An isoleucine on the face of a helix lies at the centre of this site on HdeA, an acid stress chaperone from Mycobacteriaceae, and side chains from two loops of the starting nanobody meet over it. Both chains are numbered sequentially, without antibody numbering.

Target: MKRLAVAVAASTMVLISGCSGASNDGGDTTCKDFLAMRVNDKDAAVAKMLKRREARNASTGDVDDKRTLLIGLCQPDDKQGTKISDLA

Starting nanobody: QVQLQESGGGLVQAGGSLRLSCAASAAIFSFEYVGWYRQAPGKERAAAAAANGGGSVVAADSVKGRFTISRDNAKNTVYLQMNSLKPEDTAVYYCAALEEDEPGTFYWGQGTQVTVSS

The predicted pose of the binder on its target:
């Protein structure tokens, strides 16, 4: 059913397909969402955040280091709603 | 289910060194993140140093250049080498890990006390 599974319920569905149509929020990504991402998606969010700050593409090593730093900073329970751009 | 066990803590004089170990019950090469956190008396627990499986190593400014994280995959063990210790490094040190296959789920050890006397 290409219209999405939930037709009767008039769709919510929204999903579409899967539902992972969300855009990359870069530095506006919350810690909760960041920690739940796969590594490639974490790197994409960090790369977008760094590009906005520095107006150029960040190196792969800088993205890798920032991801590792942000995982550690995002861990506390009181940080789960915090944007990653506010932590690093 | 991953279990982590820290060891190597103790009492040491300022300027001294200790090496902490974190033994894991599963293969550590699959960890997206392994880090050492510390909690000093009356303070919140904070990350001190961390690494990922791709060779990234990061450390808090307060320990940069003094603490080095490393791993031995054959022993499923992560180490924290702590040099030039200061009284303000006194804390309970915790190992923590994030596994690639379960995003968002951290595993923790029970902690090991490090006390640095002046």
């Amino acid at each position: 059913m290409k219209r999405l599974a939930v037709a009767v319920a008039a769709s919510t569905m929204v999903l579409i397909s899967g539902c992972s149509g969300a855009s990359n929020d870069g530095g506006d990504t919350t810690c909760k969402d960041f920690l739940a991402m796969r590594v490639n998606d974490k790197d994409a969010a960090v790369a977008k955040m760094l590009k906005r700050r520095e107006a150029r593409n960040a190196s792969t090593g800088d993205v890798d280091d920032k991801r590792t730093l942000l995982i550690g900073l995002c861990q506390p329970d009181d940080k789960q709603g915090t944007k990653i751009s506010d932590l690093a | 289910q991953v279990q982590l066990q820290e060891s190597g803590g103790g009492l040491v004089q300022a300027g001294g060194s200790l090496r902490l170990s974190c033994a894991a019950s599963a293969a550590i090469f699959s960890f997206e993140y392994v880090g050492w956190y510390r909690q000093a008396p009356g303070k919140e627990r904070a990350a001190a140093a961390a690494a990922n499986g791709g060779g990234s190593v990061v450390a808090a400014d307060s320990v940069k250049g003094r603490f080095t994280i490393s791993r031995d995959n054959a022993k499923n063990t992560v180490y924290l080498q702590m040099n030039s210790l200061k009284p303000e490094d006194t804390a309970v040190y915790y190992c923590a890990a994030l596994e690639e296959d379960e995003p968002g789920t951290f595993y923790w050890g029970q902690g090991t006390q490090v006390t640095v006397s002046s």

That residue is the target's Ile71. Its helix also presents Asp64, Asp65, Thr68, Gly72 and Gln75, while a neighbouring stretch supplies Leu35, Val39 and Lys42. All structures and binding outcomes here are computed, and none has been measured. Each design is compared with the parent, meaning the best sequence up to that point.

Y33L/F106Y alters two binder aromatics: Tyr33 in CDR1, which covers target Thr68, Ile71 and Gly72, and Phe106 in CDR3, which lies against target Leu35, Ile71 and Gln75. The pair is expected to hurt badly, and the model cannot place the binder reliably. Losing one ring and adding a hydroxyl to the other may both spoil the fit around Ile71.

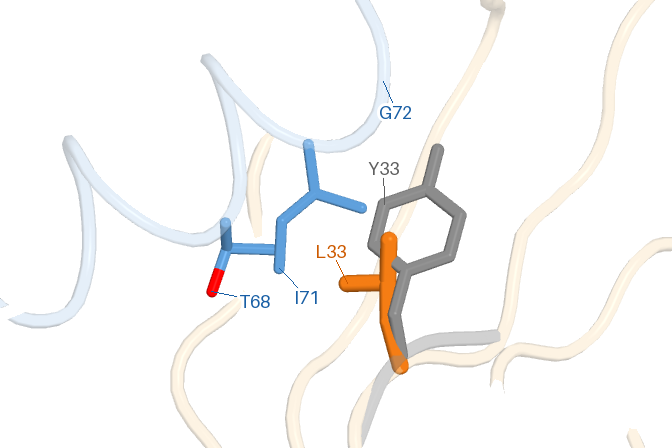
Y33L is overlaid on the parent's pose by target Thr68, Ile71 and Gly72, with the old side chain gray, the new one orange and target residues blue. In every panel, a dashed line is a polar contact in that particular model; only those that persist from model to model count as bonds in the text.

A50L/P103V/F106L changes Ala50 in CDR2, which grazes target Thr68, Pro103 in CDR3, which rests on target Ala36, and Phe106. These swaps are expected to hurt greatly. The binder slides, its Leu106 misses target Leu35, and its Glu32 trades a salt bridge with target Lys42 for one with Arg67. The smaller residue at 106 may fail to hold CDR3 in place.

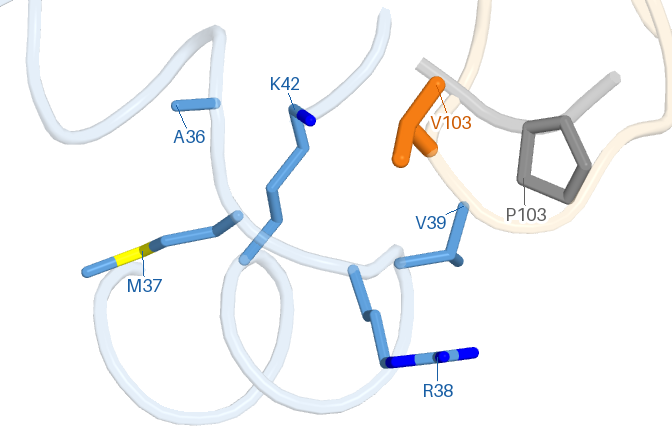
P103V is shown near target Ala36 through Val39 and Lys42, with the parent laid onto the new pose.

N52S/E100D shortens two side chains. Asn52 in CDR2 hydrogen-bonds to target Asp64 and Thr68, while Glu100 in CDR3 has no stable partner. This is expected to help, and the design becomes the parent. Ser52 keeps the bond to Asp64, and Asp100 touches target Val39 and bonds to its backbone. Shorter polar groups may seat both loops more closely, though neither swap is tested alone.

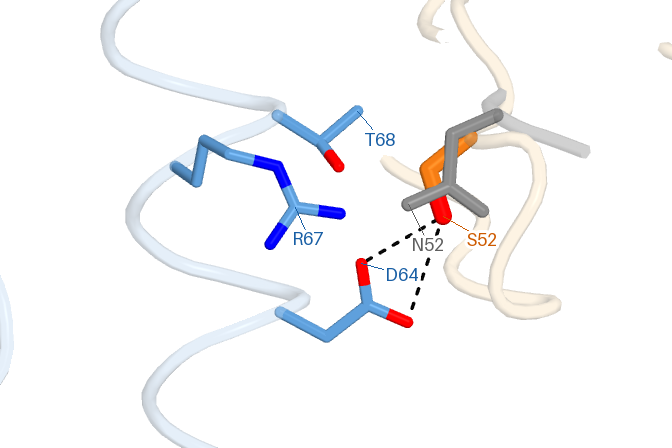
N52S is shown beside target Asp64, Arg67 and Thr68.

Y33I/S56R/F106Y combines swaps at both aromatics over target Ile71 with one at Ser56 in CDR2, which hydrogen-bonds to target Asp64 and Asp65. It is expected to hurt severely, and no dependable pose emerges. Arginine suits an acidic patch in charge but may be too long for serine's place, and the aromatic swaps could equally be responsible.

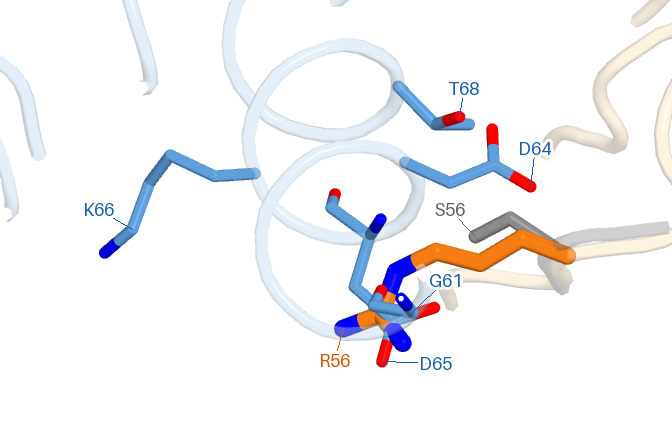
S56R is overlaid on the parent's pose near target Gly61, Asp64, Asp65, Lys66 and Thr68.

G55E/P103L replaces binder Gly55, which skims target Asp64, and Pro103, which sits on target Ala36. Predicted binding is essentially unchanged, so the parent stays. Both new side chains only brush those same residues, suggesting that these positions lie at a tolerant rim of the interface.

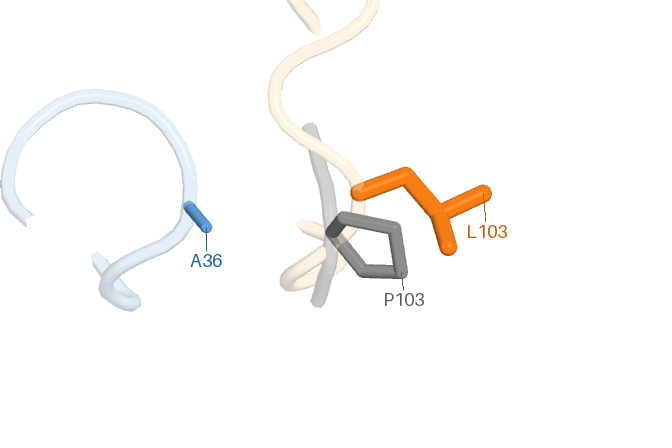
P103L is shown next to target Ala36.

In S56H/P103T/G104D, the binder gives up the serine at the target's aspartate pair, the proline on Ala36 and a glycine lightly touching Leu35 and Ala36. The set is expected to hurt. The binder docks differently, with His56 bonded only to target Asp65 and Asp104 paired with target Arg67. That salt bridge apparently does not repay the loss of the parent's arrangement.

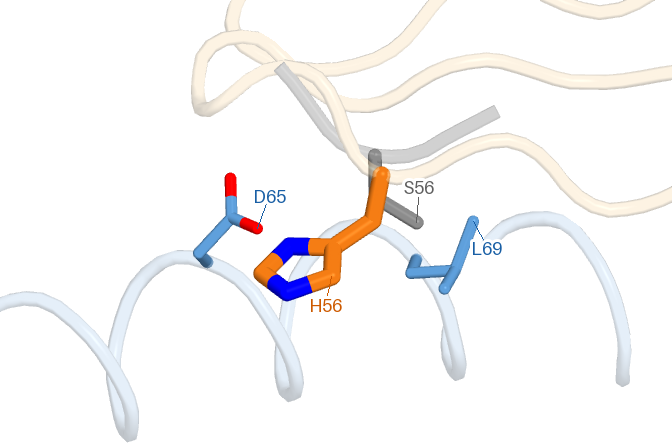
S56H is shown by target Asp65 and Leu69, with the parent laid onto the new pose.

Y33N/S56L removes the binder's ring over target Thr68 and Ile71 and its hydroxyl beside target Asp64 and Asp65. Together they are expected to hurt a great deal, leaving the binder's position uncertain. Both swaps look chemically mismatched, putting a small amide over a largely nonpolar surface and a hydrocarbon beside carboxylates.

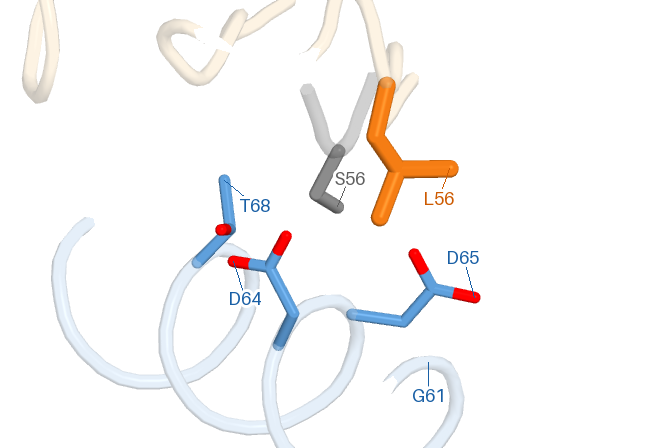
S56L is overlaid on the parent's pose near target Gly61, Asp64, Asp65 and Thr68.

Y33I/P103L again replaces binder Tyr33, over target Thr68 and Ile71, along with Pro103 on target Ala36. This too is expected to hurt badly and yields no trustworthy complex. Since P103L is tolerated alongside G55E, suspicion falls on Ile33, whose branched chain probably cannot stand in for a flat ring.

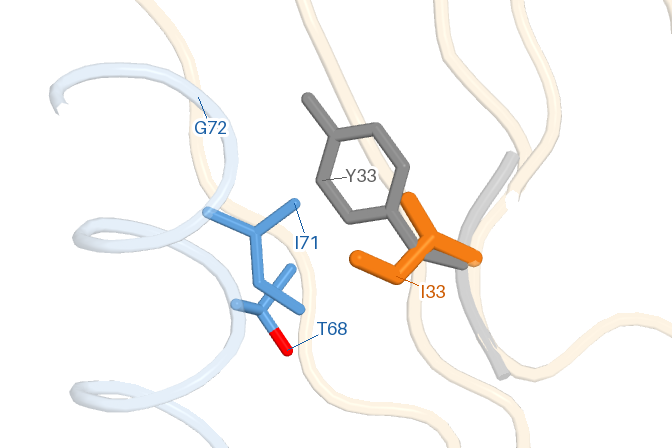
Y33I is overlaid on the parent's pose above target Thr68, Ile71 and Gly72.

P103F/F106L changes the CDR3 residues that meet target Ala36 and the patch of Leu35, Ile71 and Gln75. The combination is expected to hurt. In a different docking, binder Phe103 just reaches target Val39 and Leu106 retains only Gln75. A ring at 103 seems no substitute for one spanning the patch from 106.

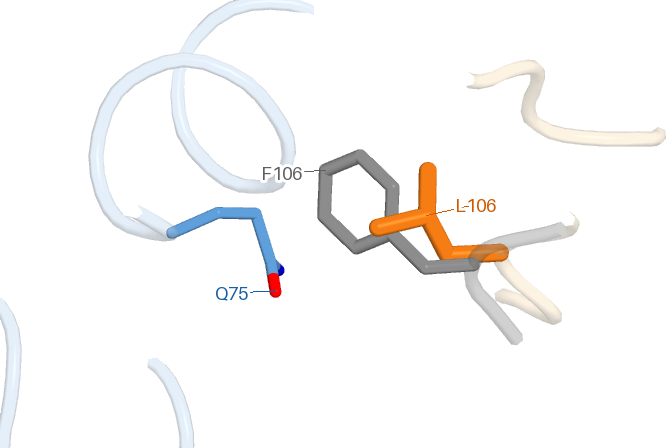
F106L is shown by target Gln75, with the parent laid onto the new pose.

G54S/S56I stays within CDR2, where Gly54 grazes target Asp64 and Ser56 bonds to Asp64 and Asp65. It is expected to hurt heavily. Ser54 makes no more contact than glycine, Ile56 hardly meets Asp65, and binder Ser52 also loses its bond to Asp64. The likely cost is the loop's hydrogen bonding to the acidic patch, which an isoleucine side chain cannot supply.

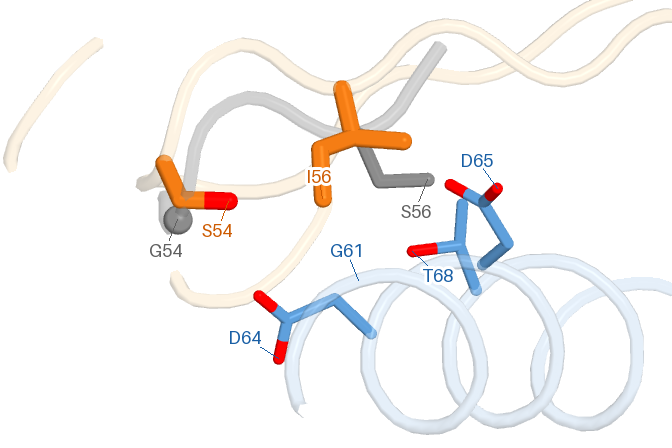
S56I and G54S are shown near target Gly61, Asp64, Asp65 and Thr68.

Y33Q/G55N puts amides in place of binder Tyr33, over target Thr68 and Ile71, and Gly55, at the edge of target Asp64. These are expected to hurt substantially. The binder moves, Gln33 reaches only Thr68, Asn55 finds no lasting partner, and binder Glu32 leaves target Val39 and Lys42. The ring may be what keeps CDR1 aligned.

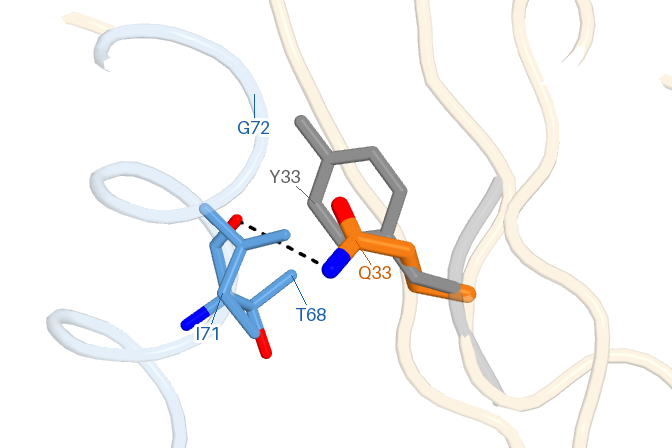
Y33Q is shown by target Thr68, Ile71 and Gly72, with the parent laid onto the new pose.

E32R/F106V reverses the charge of Glu32 in CDR1, which pairs with target Lys42 and touches Val39 and Ile71, and shrinks Phe106 on the Leu35 and Ile71 patch. The design is expected to hurt binding. The binder reorients, with Arg32 pairing with target Asp64 but lying near the positive Arg67, and Val106 meeting only Gln75. Either lost anchor could explain the move.

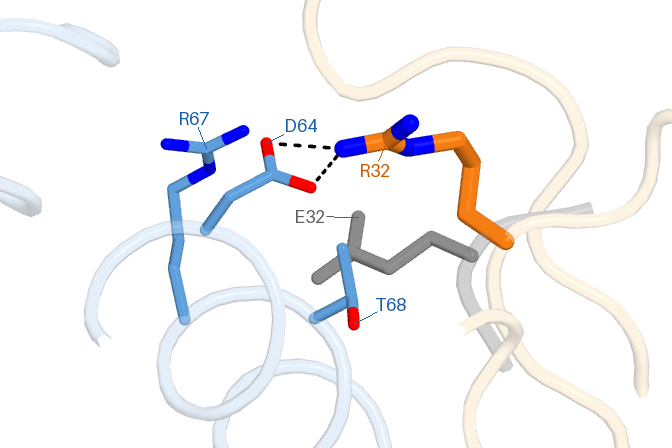
E32R is shown by target Asp64, Arg67 and Thr68, with the parent laid onto the new pose.

S56E/F106V joins the same CDR3 swap to an acid in place of the serine bonded to target Asp64 and Asp65. It is expected to hurt sharply. The binder settles in another orientation, where Glu56 pairs with target Lys66 and Val106 again keeps only Gln75. Repulsion from the aspartates plausibly compounds the loss of the ring.

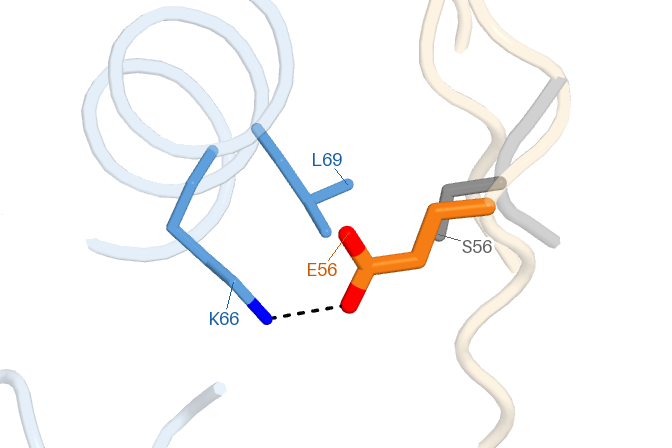
S56E is shown by target Lys66 and Leu69, with the parent laid onto the new pose.

Y33F/S56P/D100E alters the binder's contacts with target Thr68 and Ile71, the aspartate pair, and Val39, respectively. The three swaps are expected to hurt. Phe33 still covers Thr68 and Ile71 and adds Gly72, but Pro56 loses touch with the target and Glu100 makes no bond to the Val39 backbone. Missing hydrogen bonds seem a likelier cause than the altered ring.

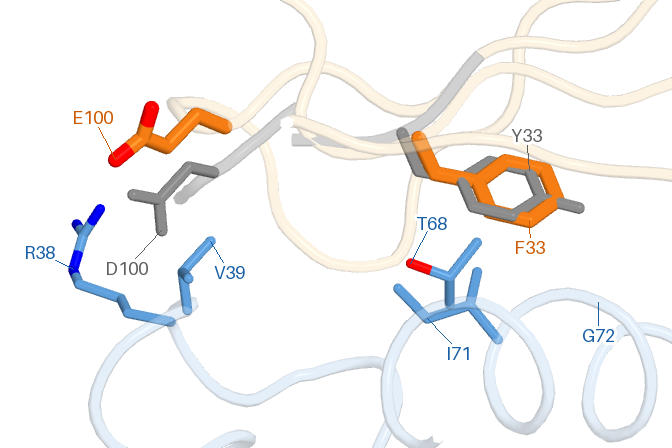
Y33F and D100E are shown with target Arg38, Val39, Thr68, Ile71 and Gly72.

L98D/D100Q changes CDR3 at Leu98, which touches target Ile71, and Asp100, which holds target Val39. This is expected to hurt. Neither new residue engages the target, and binder Phe106 and Trp108 lose target Leu35 and Gln75, respectively. A charge so near the nonpolar patch may unsettle the loop.

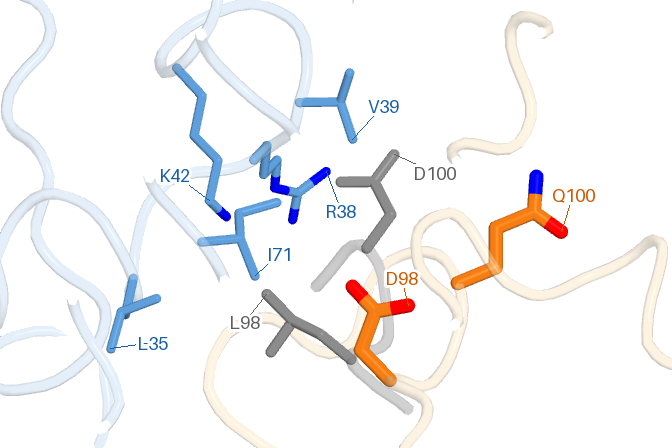
L98D and D100Q are shown with target Leu35, Arg38, Val39, Lys42 and Ile71.

G54R/L98T replaces the binder glycine skimming target Asp64 and the leucine against target Ile71. The pair is expected to help and is carried into the new parent. Arg54 forms a salt bridge with target Asp43, bonds to Asn40 and touches Val39, despite the nearby Arg67. Thr98 makes no lasting contact, and binder Asp100 lets go of Val39. Arginine's reach to a fresh acidic partner probably outweighs these losses, although the swaps are not separated.

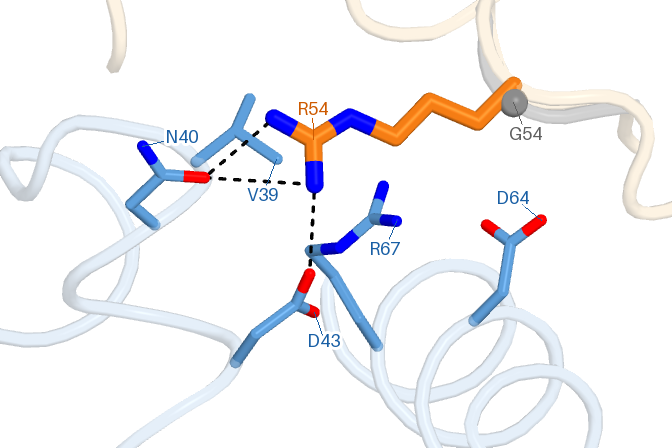
G54R is shown among target Val39, Asn40, Asp43, Asp64 and Arg67.

E32D/Y33P edits adjacent CDR1 residues, the glutamate paired with target Lys42 and the tyrosine over target Thr68, Ile71 and Gly72. They are expected to hurt badly. The binder is displaced, Asp32 has no stable partner, and Pro33 keeps Thr68 and Ile71 but misses Gly72. Aspartate may be too short to reach the lysine, and proline may bend the loop.

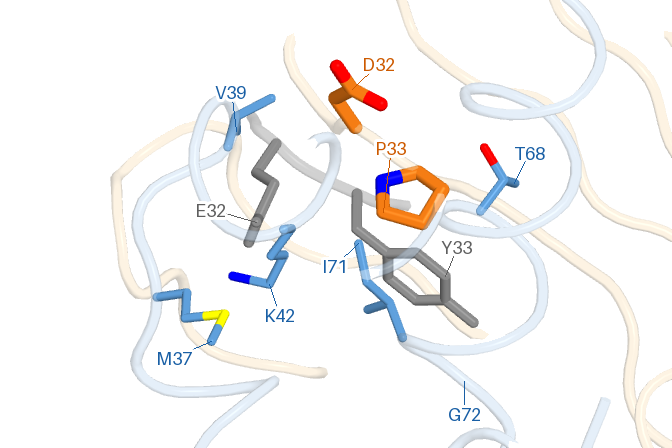
Y33P and E32D are shown with target Met37, Val39, Lys42, Thr68, Ile71 and Gly72.

F29S/F31L/T105V changes two CDR1 residues and one in CDR3, none in regular contact with the target. The set is expected to help, and all three pass into the parent. The new side chains also stay off the target. Elsewhere, binder Tyr37 regains its bond to the backbone of target Gly72 and Asp100 meets target Arg38, while Arg54 loses target Val39 and Asn40. The contacts do not clearly explain the gain, which may come from loop shape.

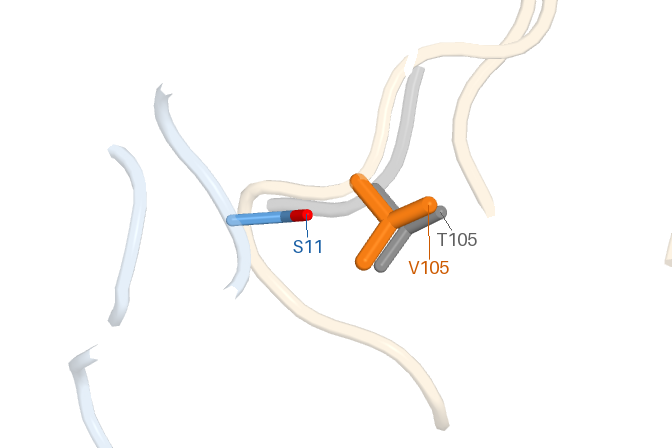
T105V is shown with target Ser11, with the parent laid onto the new pose.

V58Y/V105Q enlarges Val58 in CDR2, which nestles against target Asp65, Thr68 and Leu69, and replaces Val105 in CDR3, which has no target partner. It is expected to hurt greatly. The binder adopts another orientation, with Tyr58 on target Leu73 and Gln105 still unengaged. Tyrosine is probably too bulky for valine's niche.

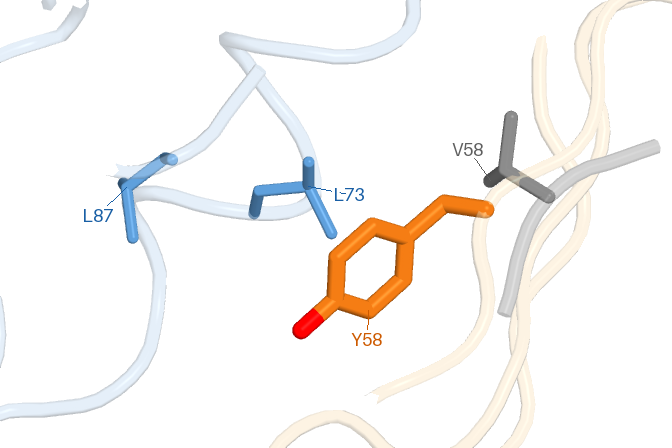
V58Y is shown by target Leu73 and Leu87, with the parent laid onto the new pose.

The best design overall carries F29S/F31L/N52S/G54R/L98T/E100D/T105V. It is predicted to bind far better than the start, and its interface is modelled with confidence.

Final nanobody: QVQLQESGGGLVQAGGSLRLSCAASAAISSLEYVGWYRQAPGKERAAAAAASGRGSVVAADSVKGRFTISRDNAKNTVYLQMNSLKPEDTAVYYCAATEDDEPGVFYWGQGTQVTVSS

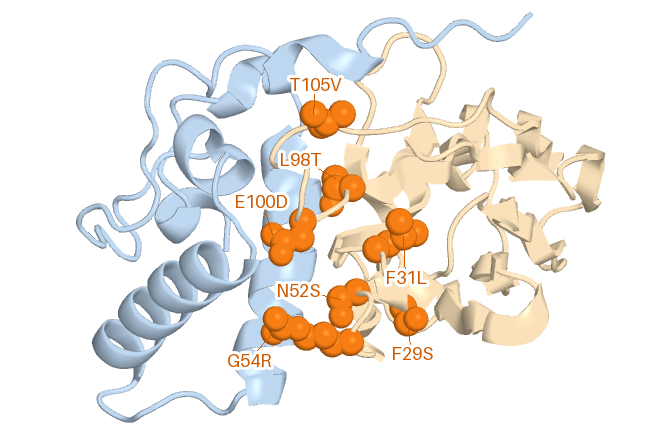
The final complex has the target in pale blue, the binder in pale orange and the side chains that differ from the start as orange spheres.

The predictions favor a binder that covers target Ile71 with aromatic rings: Tyr33 extending over Thr68 and Gly72, and Phe106 reaching Leu35 and Gln75. Framework Tyr37 and Trp108 complete that face at target Gly72 and Gln75. At the target's Asp64 and Asp65, they favor small hydrogen-bonding side chains, Ser52 and Ser56, with a compact Val58 alongside. Charges do best where they meet a partner without moving the binder: Glu32 with target Lys42, Arg54 with target Asp43, and Asp100 with target Arg38.

Binder positions 55 and 103 appear to have some freedom, and 98 need not touch the target. The predictions argue against losing or altering the rings at 33 and 106, replacing Ser56, shortening or reversing the acid at 32, and adding bulk at 58. Because every design combines swaps, these preferences are inferences, firmest where the same position gives the same result with different partners.